Scientist: The surface this nanobody covers on HPr, the phosphocarrier protein of the phosphotransferase system, spans two helices and the neighboring loops and strands.

The target sequence is MVEKVLTVNLPQGLAARPAAEFVKRASSFSSQIRIGKNGHFVDAKSVLGVMSMAIARGESVTLQAEGSDAERAVETLAELLSRDTFE

The starting nanobody is QLQLQESGPGLVKPSETLSLTCTVSGGLILVPGTIYGWIRQPPGKGLEWIGDINSSGRKSYNPSLENRVTISVDTSKNQFSLKLSSVTAADTAVYYCARANIEDPDRFHFDVRGQGTLVTVSS

This is the structural model for those sequences.
Amino acid sequence: MVEKVLTVNLPQGLAARPAAEFVKRASSFSSQIRIGKNGHFVDAKSVLGVMSMAIARGESVTLQAEGSDAERAVETLAELLSRDTFE
Amino acid sequence: QLQLQESGPGLVKPSETLSLTCTVSGGLILVPGTIYGWIRQPPGKGLEWIGDINSSGRKSYNPSLENRVTISVDTSKNQFSLKLSSVTAADTAVYYCARANIEDPDRFHFDVRGQGTLVTVSS
């Protein structure tokens, strides 16, 4: 299992449009991917799950991935969350 | 206009299986780009995601519930369902079925959510 803790830098956090794009990107990987906040994890490929987390800019999140492309998945998604703009 | 309606028993005994059905009218389920799923709200608490299924049939479950939850789809009836096994009083909540669409991120939210159905787990 590959794991990374990071701070979300997206101006709107993982709301609405950023959440939809995050989920689409996560879905391009074959690995099982989870994103967590405060010890609570959801499937990163579920937009219902990701939106339910209400992740805001400045919050610490944990990415976890397991599978053949897990390292690429974590790196790609962490880079996306670390951007200071999404549009 | 697409509508979602929850149906099922409002009372379930401890250790039994909670079973709910969501009937979709006004549109077909599993249209590409859509996700259908279940959310619950225990009394006095926030919403908790249970799980969902996407248009390709991929299922996702809340890790804290995944050993007890099954979501299934019957496309011929335009329905999807929830089974949650081995329930306890902690599973008492208002249960909602919901739809989301990731192909229109500028208008993304829970597009459609049912009115909710209270399920009480009581001995």
């Amino acid at each position: 299992m590959v794991e990374k803790v990071l701070t979300v830098n997206l101006p709107q956090g993982l709301a609405a449009r950023p959440a939809a794009e995050f989920v689409k990107r996560a879905s391009s990987f074959s690995s099982q991917i989870r994103i967590g906040k405060n010890g609570h994890f959801v499937d990163a490929k579920s937009v219902l799950g990701v939106m339910s987390m209400a992740i805001a800019r400045g919050e610490s999140v944990t990415l976890q991935a397991e599978g053949s492309d897990a390292e690429r998945a974590v790196e790609t998604l962490a880079e996306l969350l670390s951007r200071d703009t999404f549009e | 206009q697409l509508q979602l309606q929850e149906s099922g028993p409002g009372l379930v005994k401890p250790s039994e299986t909670l079973s709910l059905t969501c009937t979709v009218s006004g549109g077909l389920i599993l249209v590409p780009g859509t996700i259908y799923g279940w959310i619950r709200q225990p009394p006095g608490k926030g919403l908790e995601w249970i799980g969902d299924i996407n248009s390709s049939g991929r299922k996702s479950y809340n890790p804290s519930l995944e050993n007890r939850v099954t979501i299934s789809v019957d496309t011929s009836k335009n329905q999807f369902s929830l089974k949650l096994s081995s329930v306890t009083a902690a599973d008492t909540a208002v249960y909602y079925c919901a739809r989301a669409n990731i192909e229109d991120p500028d208008r993304f939210h829970f597009d459609v959510r049912g009115q909710g159905t209270l399920v009480t787990v009581s001995s």

What does that surface offer?

Colleague: A hydrophobic patch around V47, L48 and M51, bordered by charged residues including R17, K24, D43 and K45. Numbering runs sequentially along each chain, without an antibody scheme. All structures and binding effects here are computed predictions, not laboratory measurements.

Scientist: The first step is P105N in the binder's CDR3, where proline rests against target R17. What happens?

Colleague: Predicted affinity decreases. No reliable pose emerges, so the new contacts are unknown, but proline's rigid ring may help shape the loop.

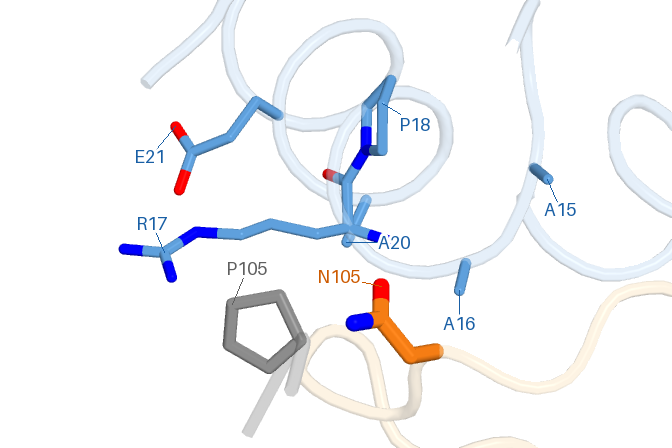
P105N overlaid on the parent pose near target R17 and A20, with the old side chain gray, the new one orange and target residues blue. Only one of the repeated predictions is pictured each time, with dashes for its possible hydrogen bonds; only those that persist from model to model count as bonds in the text.

Scientist: Binder I102, also in CDR3, touches target K24 and V47. How does I102L fare?

Colleague: It is predicted to bind worse, and its placement is uncertain. Leucine is similarly hydrophobic, so side-chain shape probably matters.

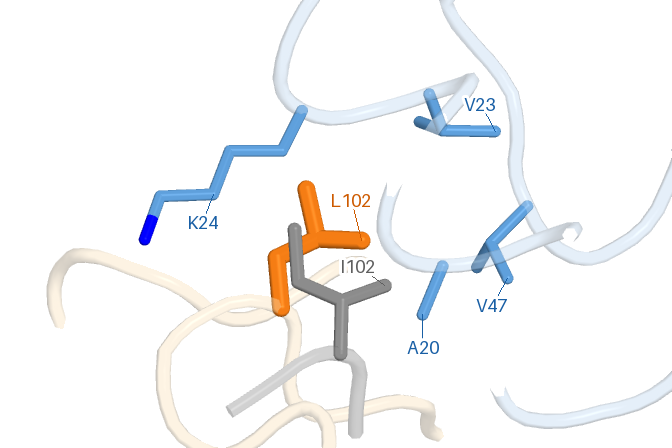
I102L beside target A20, V23, K24 and V47.

Scientist: What about P105D, putting an acid where proline meets target R17?

Colleague: The calculation disfavors it. There is no dependable pose to show a salt bridge, and charge apparently cannot make up for losing the ring.

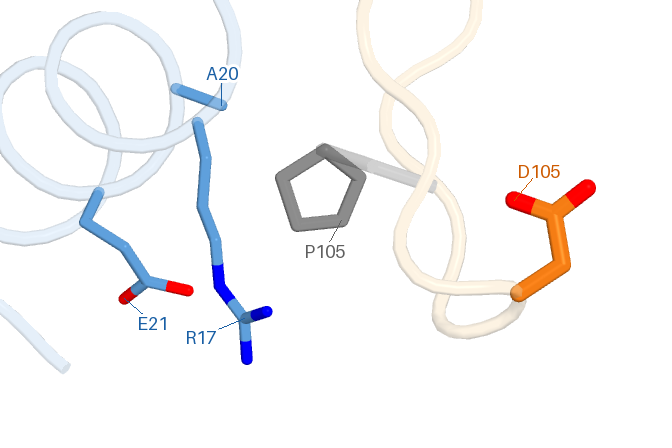
P105D overlaid on the parent pose near target R17, A20 and E21.

Scientist: In CDR2, R58 forms a salt bridge with target D43 and lies against the like-charged K45. What does R58T do?

Colleague: It is predicted to bind more weakly, with no clear docking arrangement. Short, neutral threonine cannot keep the salt bridge, which may outweigh any relief from repulsion.

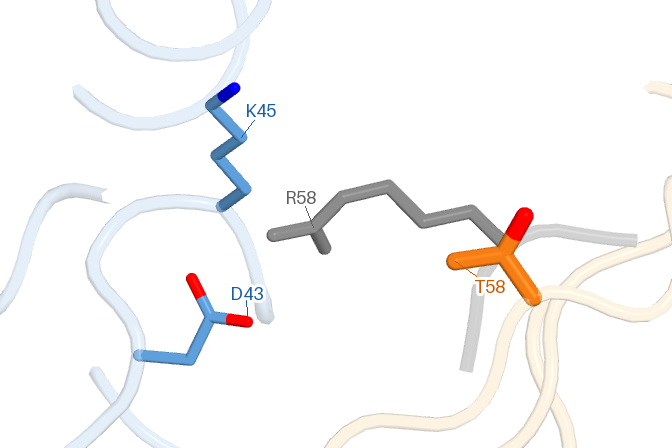
R58T beside target D43 and K45.

Scientist: D52I changes a CDR2 aspartate that hydrogen-bonds to target S46 and touches L48. The result?

Colleague: It is inferior by the score, and its contacts are unresolved. Isoleucine's side chain cannot accept that hydrogen bond, a likely cost.

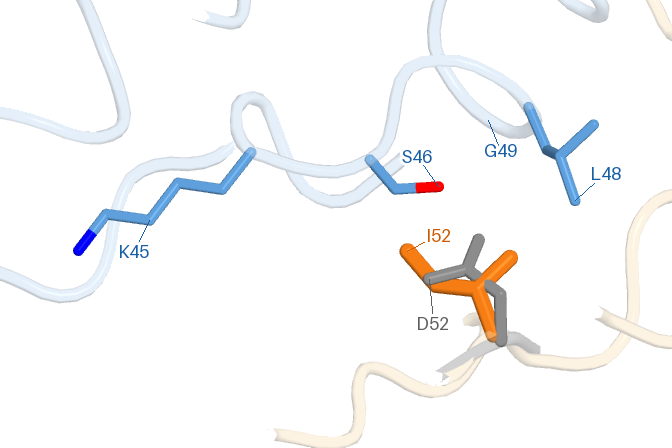
D52I overlaid on the parent pose near target S46 and L48.

Scientist: And R58K, replacing the arginine paired with target D43 by another positive residue?

Colleague: Predicted affinity falls, and the pose is uncertain. Charge alone seems insufficient, so arginine's reach and flat, hydrogen-bonding tip may matter.

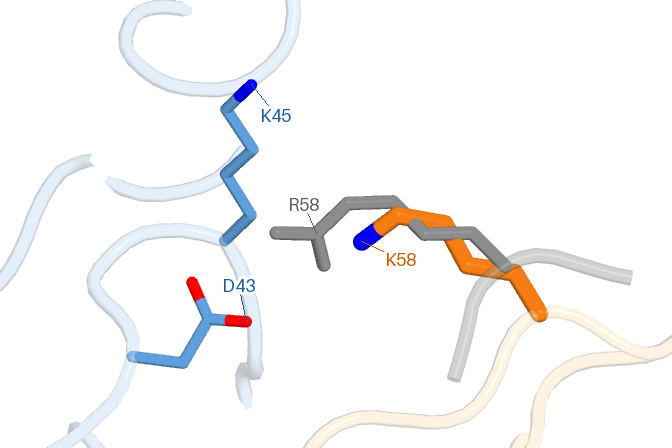
R58K beside target D43 and K45.

Scientist: F108 in CDR3 sits against target A16, V47 and M51. How about F108Y?

Colleague: That variant is predicted to bind worse. It cannot be placed reliably, but the added hydroxyl may be poorly suited to such nonpolar neighbors.

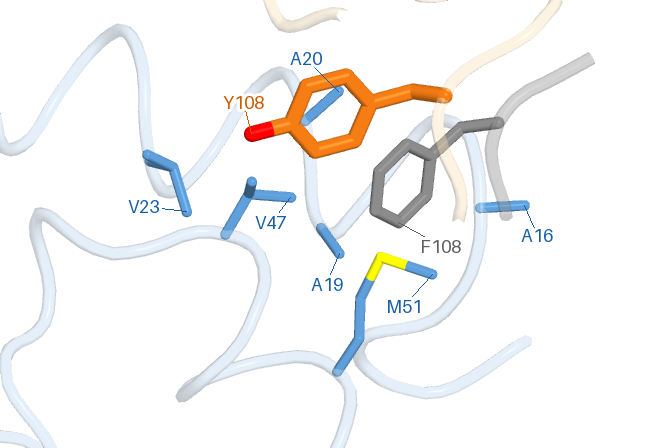
F108Y among target A16, A20, V47 and M51.

Scientist: Y36F removes a hydroxyl from a CDR1 residue that only grazes target L48. What follows?

Colleague: The calculation disfavors it and yields no convincing complex. That faint original contact does not explain the loss.

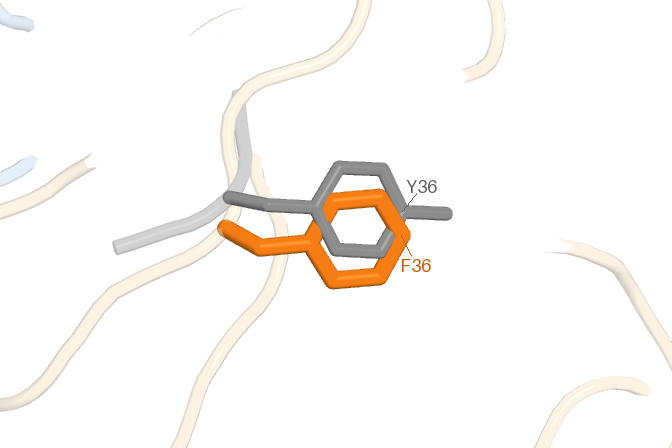
Y36F, with no target residue close enough to draw.

Scientist: What does R58H do, at the binder position meeting target D43 and K45?

Colleague: Weaker binding is predicted, without a trustworthy pose. Histidine is shorter and mostly neutral. Like threonine and lysine, it probably cannot reproduce arginine's pairing with D43.

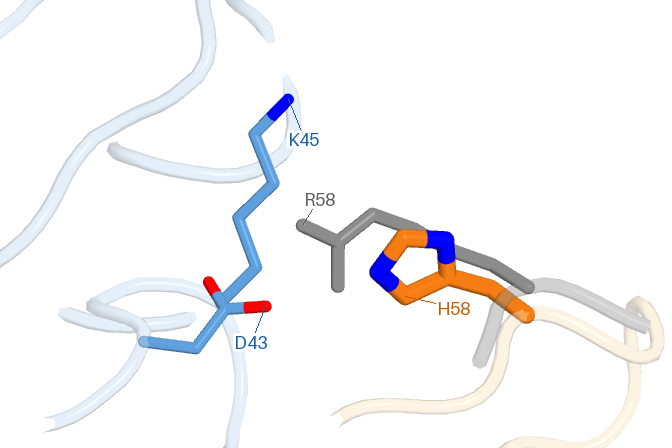
R58H beside target D43 and K45.

Scientist: P105Q puts a longer polar side chain where proline touches target R17. How does it compare?

Colleague: By the score it is inferior, and its position on the target is unclear. Asparagine, aspartate and glutamine all free the backbone, consistent with proline bracing CDR3.

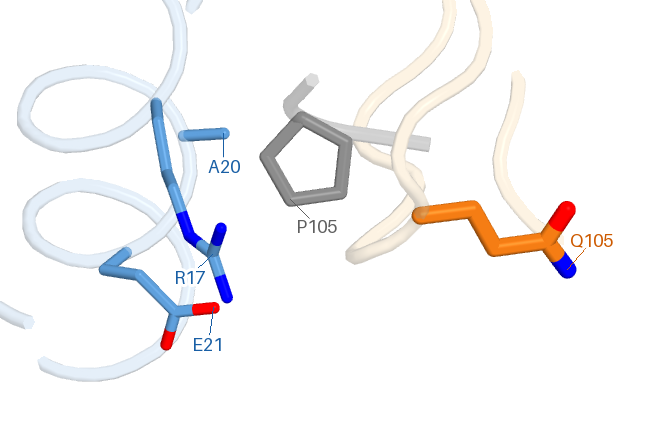
P105Q overlaid on the parent pose near target R17, A20 and E21.

Scientist: R107E reverses the charge of a CDR3 residue with no persistent target contact. What is the outcome?

Colleague: It is predicted to bind far more tightly and becomes the parent sequence. E107 has no persistent contact either. Elsewhere, binder I35 gains contact with target S46, and binder W49 loses contact with target D43. Those shifts hardly explain so large a gain. Possibly a more negative loop suits the surface bearing target R17 and K24, or adopts a more suitable shape.

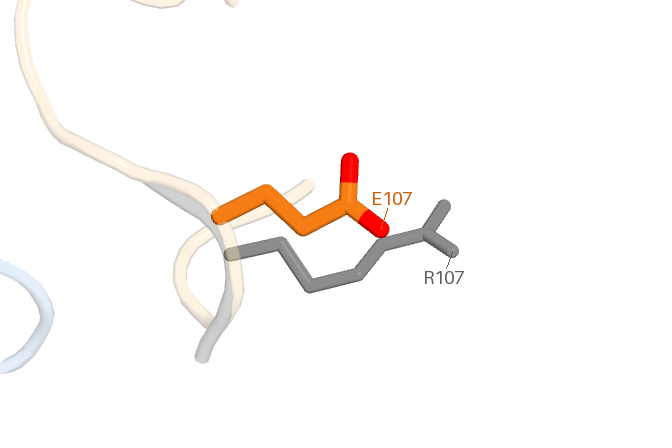
R107E, with no target residue near enough to be shown.

Scientist: On that parent sequence, G37R replaces a CDR1 glycine that just brushes target L48. What happens?

Colleague: Predicted affinity decreases sharply, and no credible pose appears. There is probably no room for a large, charged side chain beside that leucine.

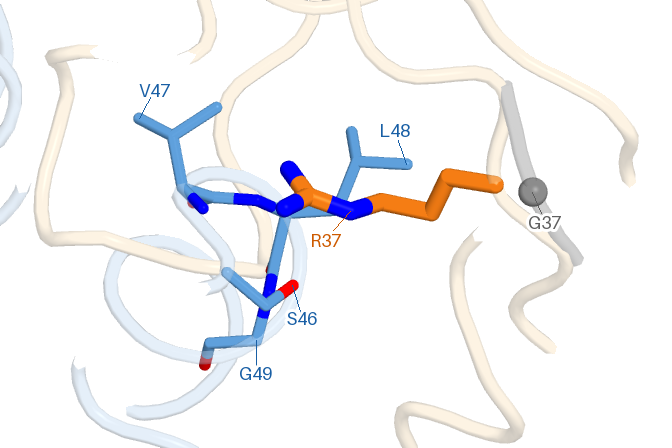
G37R overlaid on the parent pose near target S46, V47, L48 and G49.

Scientist: Binder I102 now lies against target A20, V23 and K24. What about I102F?

Colleague: It is strongly disfavored by the calculation, with unresolved contacts. Together with the leucine result, this suggests that the helix face fits isoleucine's compact, beta-branched shape.

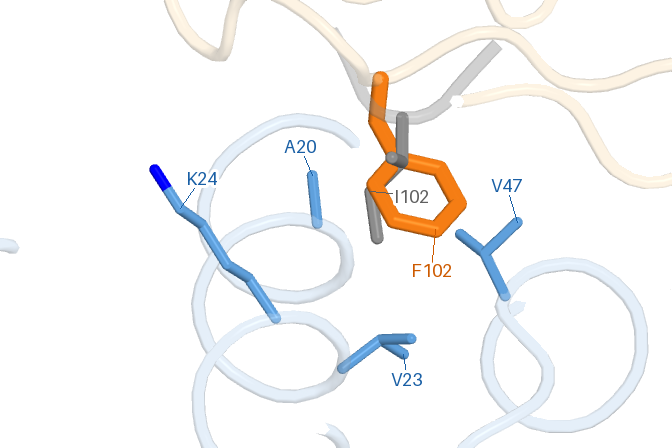
I102F beside target A20, V23, K24 and V47.

Scientist: S60G removes a CDR2 side chain that touches and hydrogen-bonds to target D43. How does that step go?

Colleague: The variant is predicted to bind more weakly. Glycine scarcely reaches D43, although binder W49 regains contact with it. The missing hydrogen bond is the likely cost.

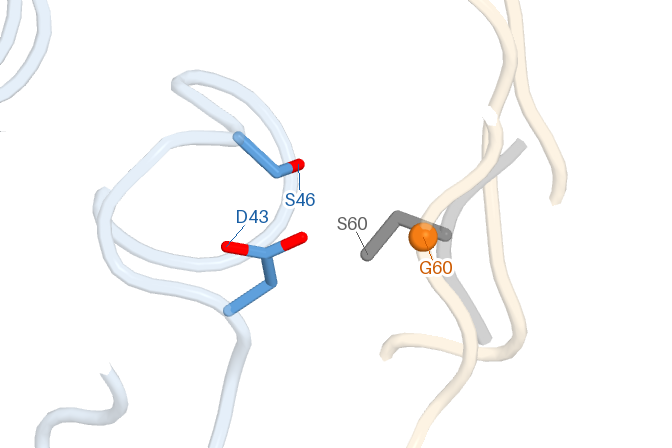
S60G beside target D43 and S46.

Scientist: Binder D52 still hydrogen-bonds to target S46. What does D52L give?

Colleague: Much worse predicted binding, and no settled pose. Leucine presumably leaves the serine hydroxyl without its polar partner.

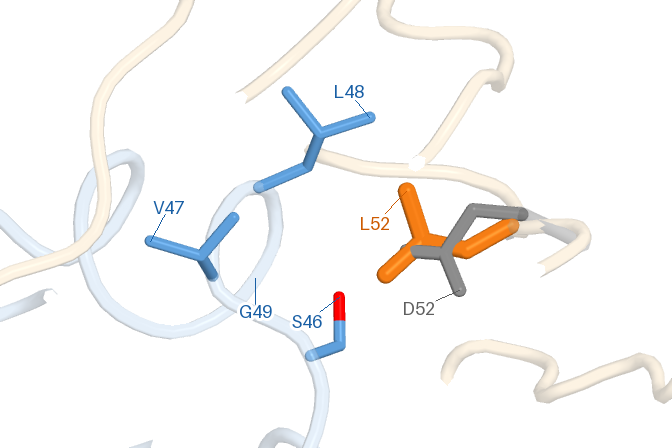
D52L overlaid on the parent pose near target S46, V47 and L48.

Scientist: And D52V, exchanging that same partner of target S46 for a smaller hydrophobic residue?

Colleague: It is far inferior by the score and cannot be positioned with confidence. Isoleucine, leucine and valine all lose to aspartate, which points to polarity more than size.

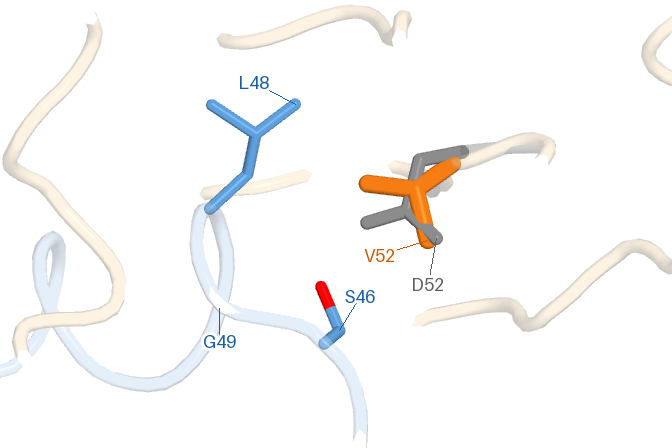
D52V overlaid on the parent pose near target S46, L48 and G49.

Scientist: I35 in CDR1 contacts target S46 and L48. What does the substitution I35S do?

Colleague: Predicted affinity increases, and I35S joins R107E in the parent sequence. Serine only skims target V47, while binder W49 regains contact with target D43 and binder D52 with target L48. A smaller side chain may let these neighbors settle closer.

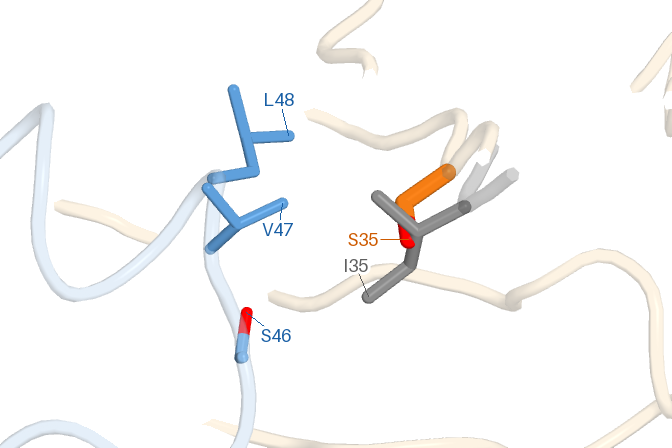
I35S beside target S46, V47 and L48.

Scientist: Which design comes out best overall?

Colleague: I35S/R107E. It is predicted to bind far better than the starting nanobody, with moderate confidence in the modelled interface.

Its sequence is QLQLQESGPGLVKPSETLSLTCTVSGGLILVPGTSYGWIRQPPGKGLEWIGDINSSGRKSYNPSLENRVTISVDTSKNQFSLKLSSVTAADTAVYYCARANIEDPDEFHFDVRGQGTLVTVSS

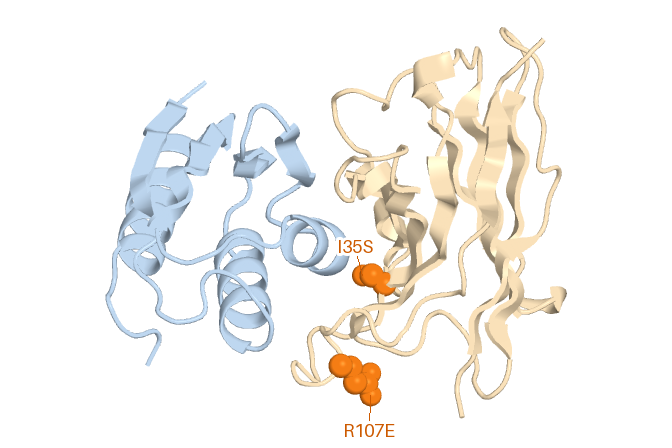
The whole final complex, with the target pale blue, the binder pale orange and the I35S/R107E side chains as orange spheres.

Scientist: So what does this target want from a binder?

Colleague: The predictions favor hydrophobic cover with specific polar partners alongside. Binder W49, A98 and A100 surround target L48, binder F110 meets target M51 and S52, binder P63 rests on target R34 and F41, and binder E103 pairs with target K24. No substitution tests those roles.

In CDR2, the calculation prefers aspartate at 52 for target S46, and arginine at 58 and serine at 60 for target D43. In CDR3, it prefers isoleucine at 102 against target A20, V23 and K24, proline at 105 against target R17, and phenylalanine at 108 against target A16, A20 and M51. It also favors glutamate over arginine at binder position 107 and serine over isoleucine at 35, both probably through indirect effects.

The predictions argue against hydrophobic replacements for binder D52, a bulky charged residue at G37, and removing the S60 side chain. Even the conservative substitutions Y36F, R58K, I102L and F108Y are expected to weaken binding.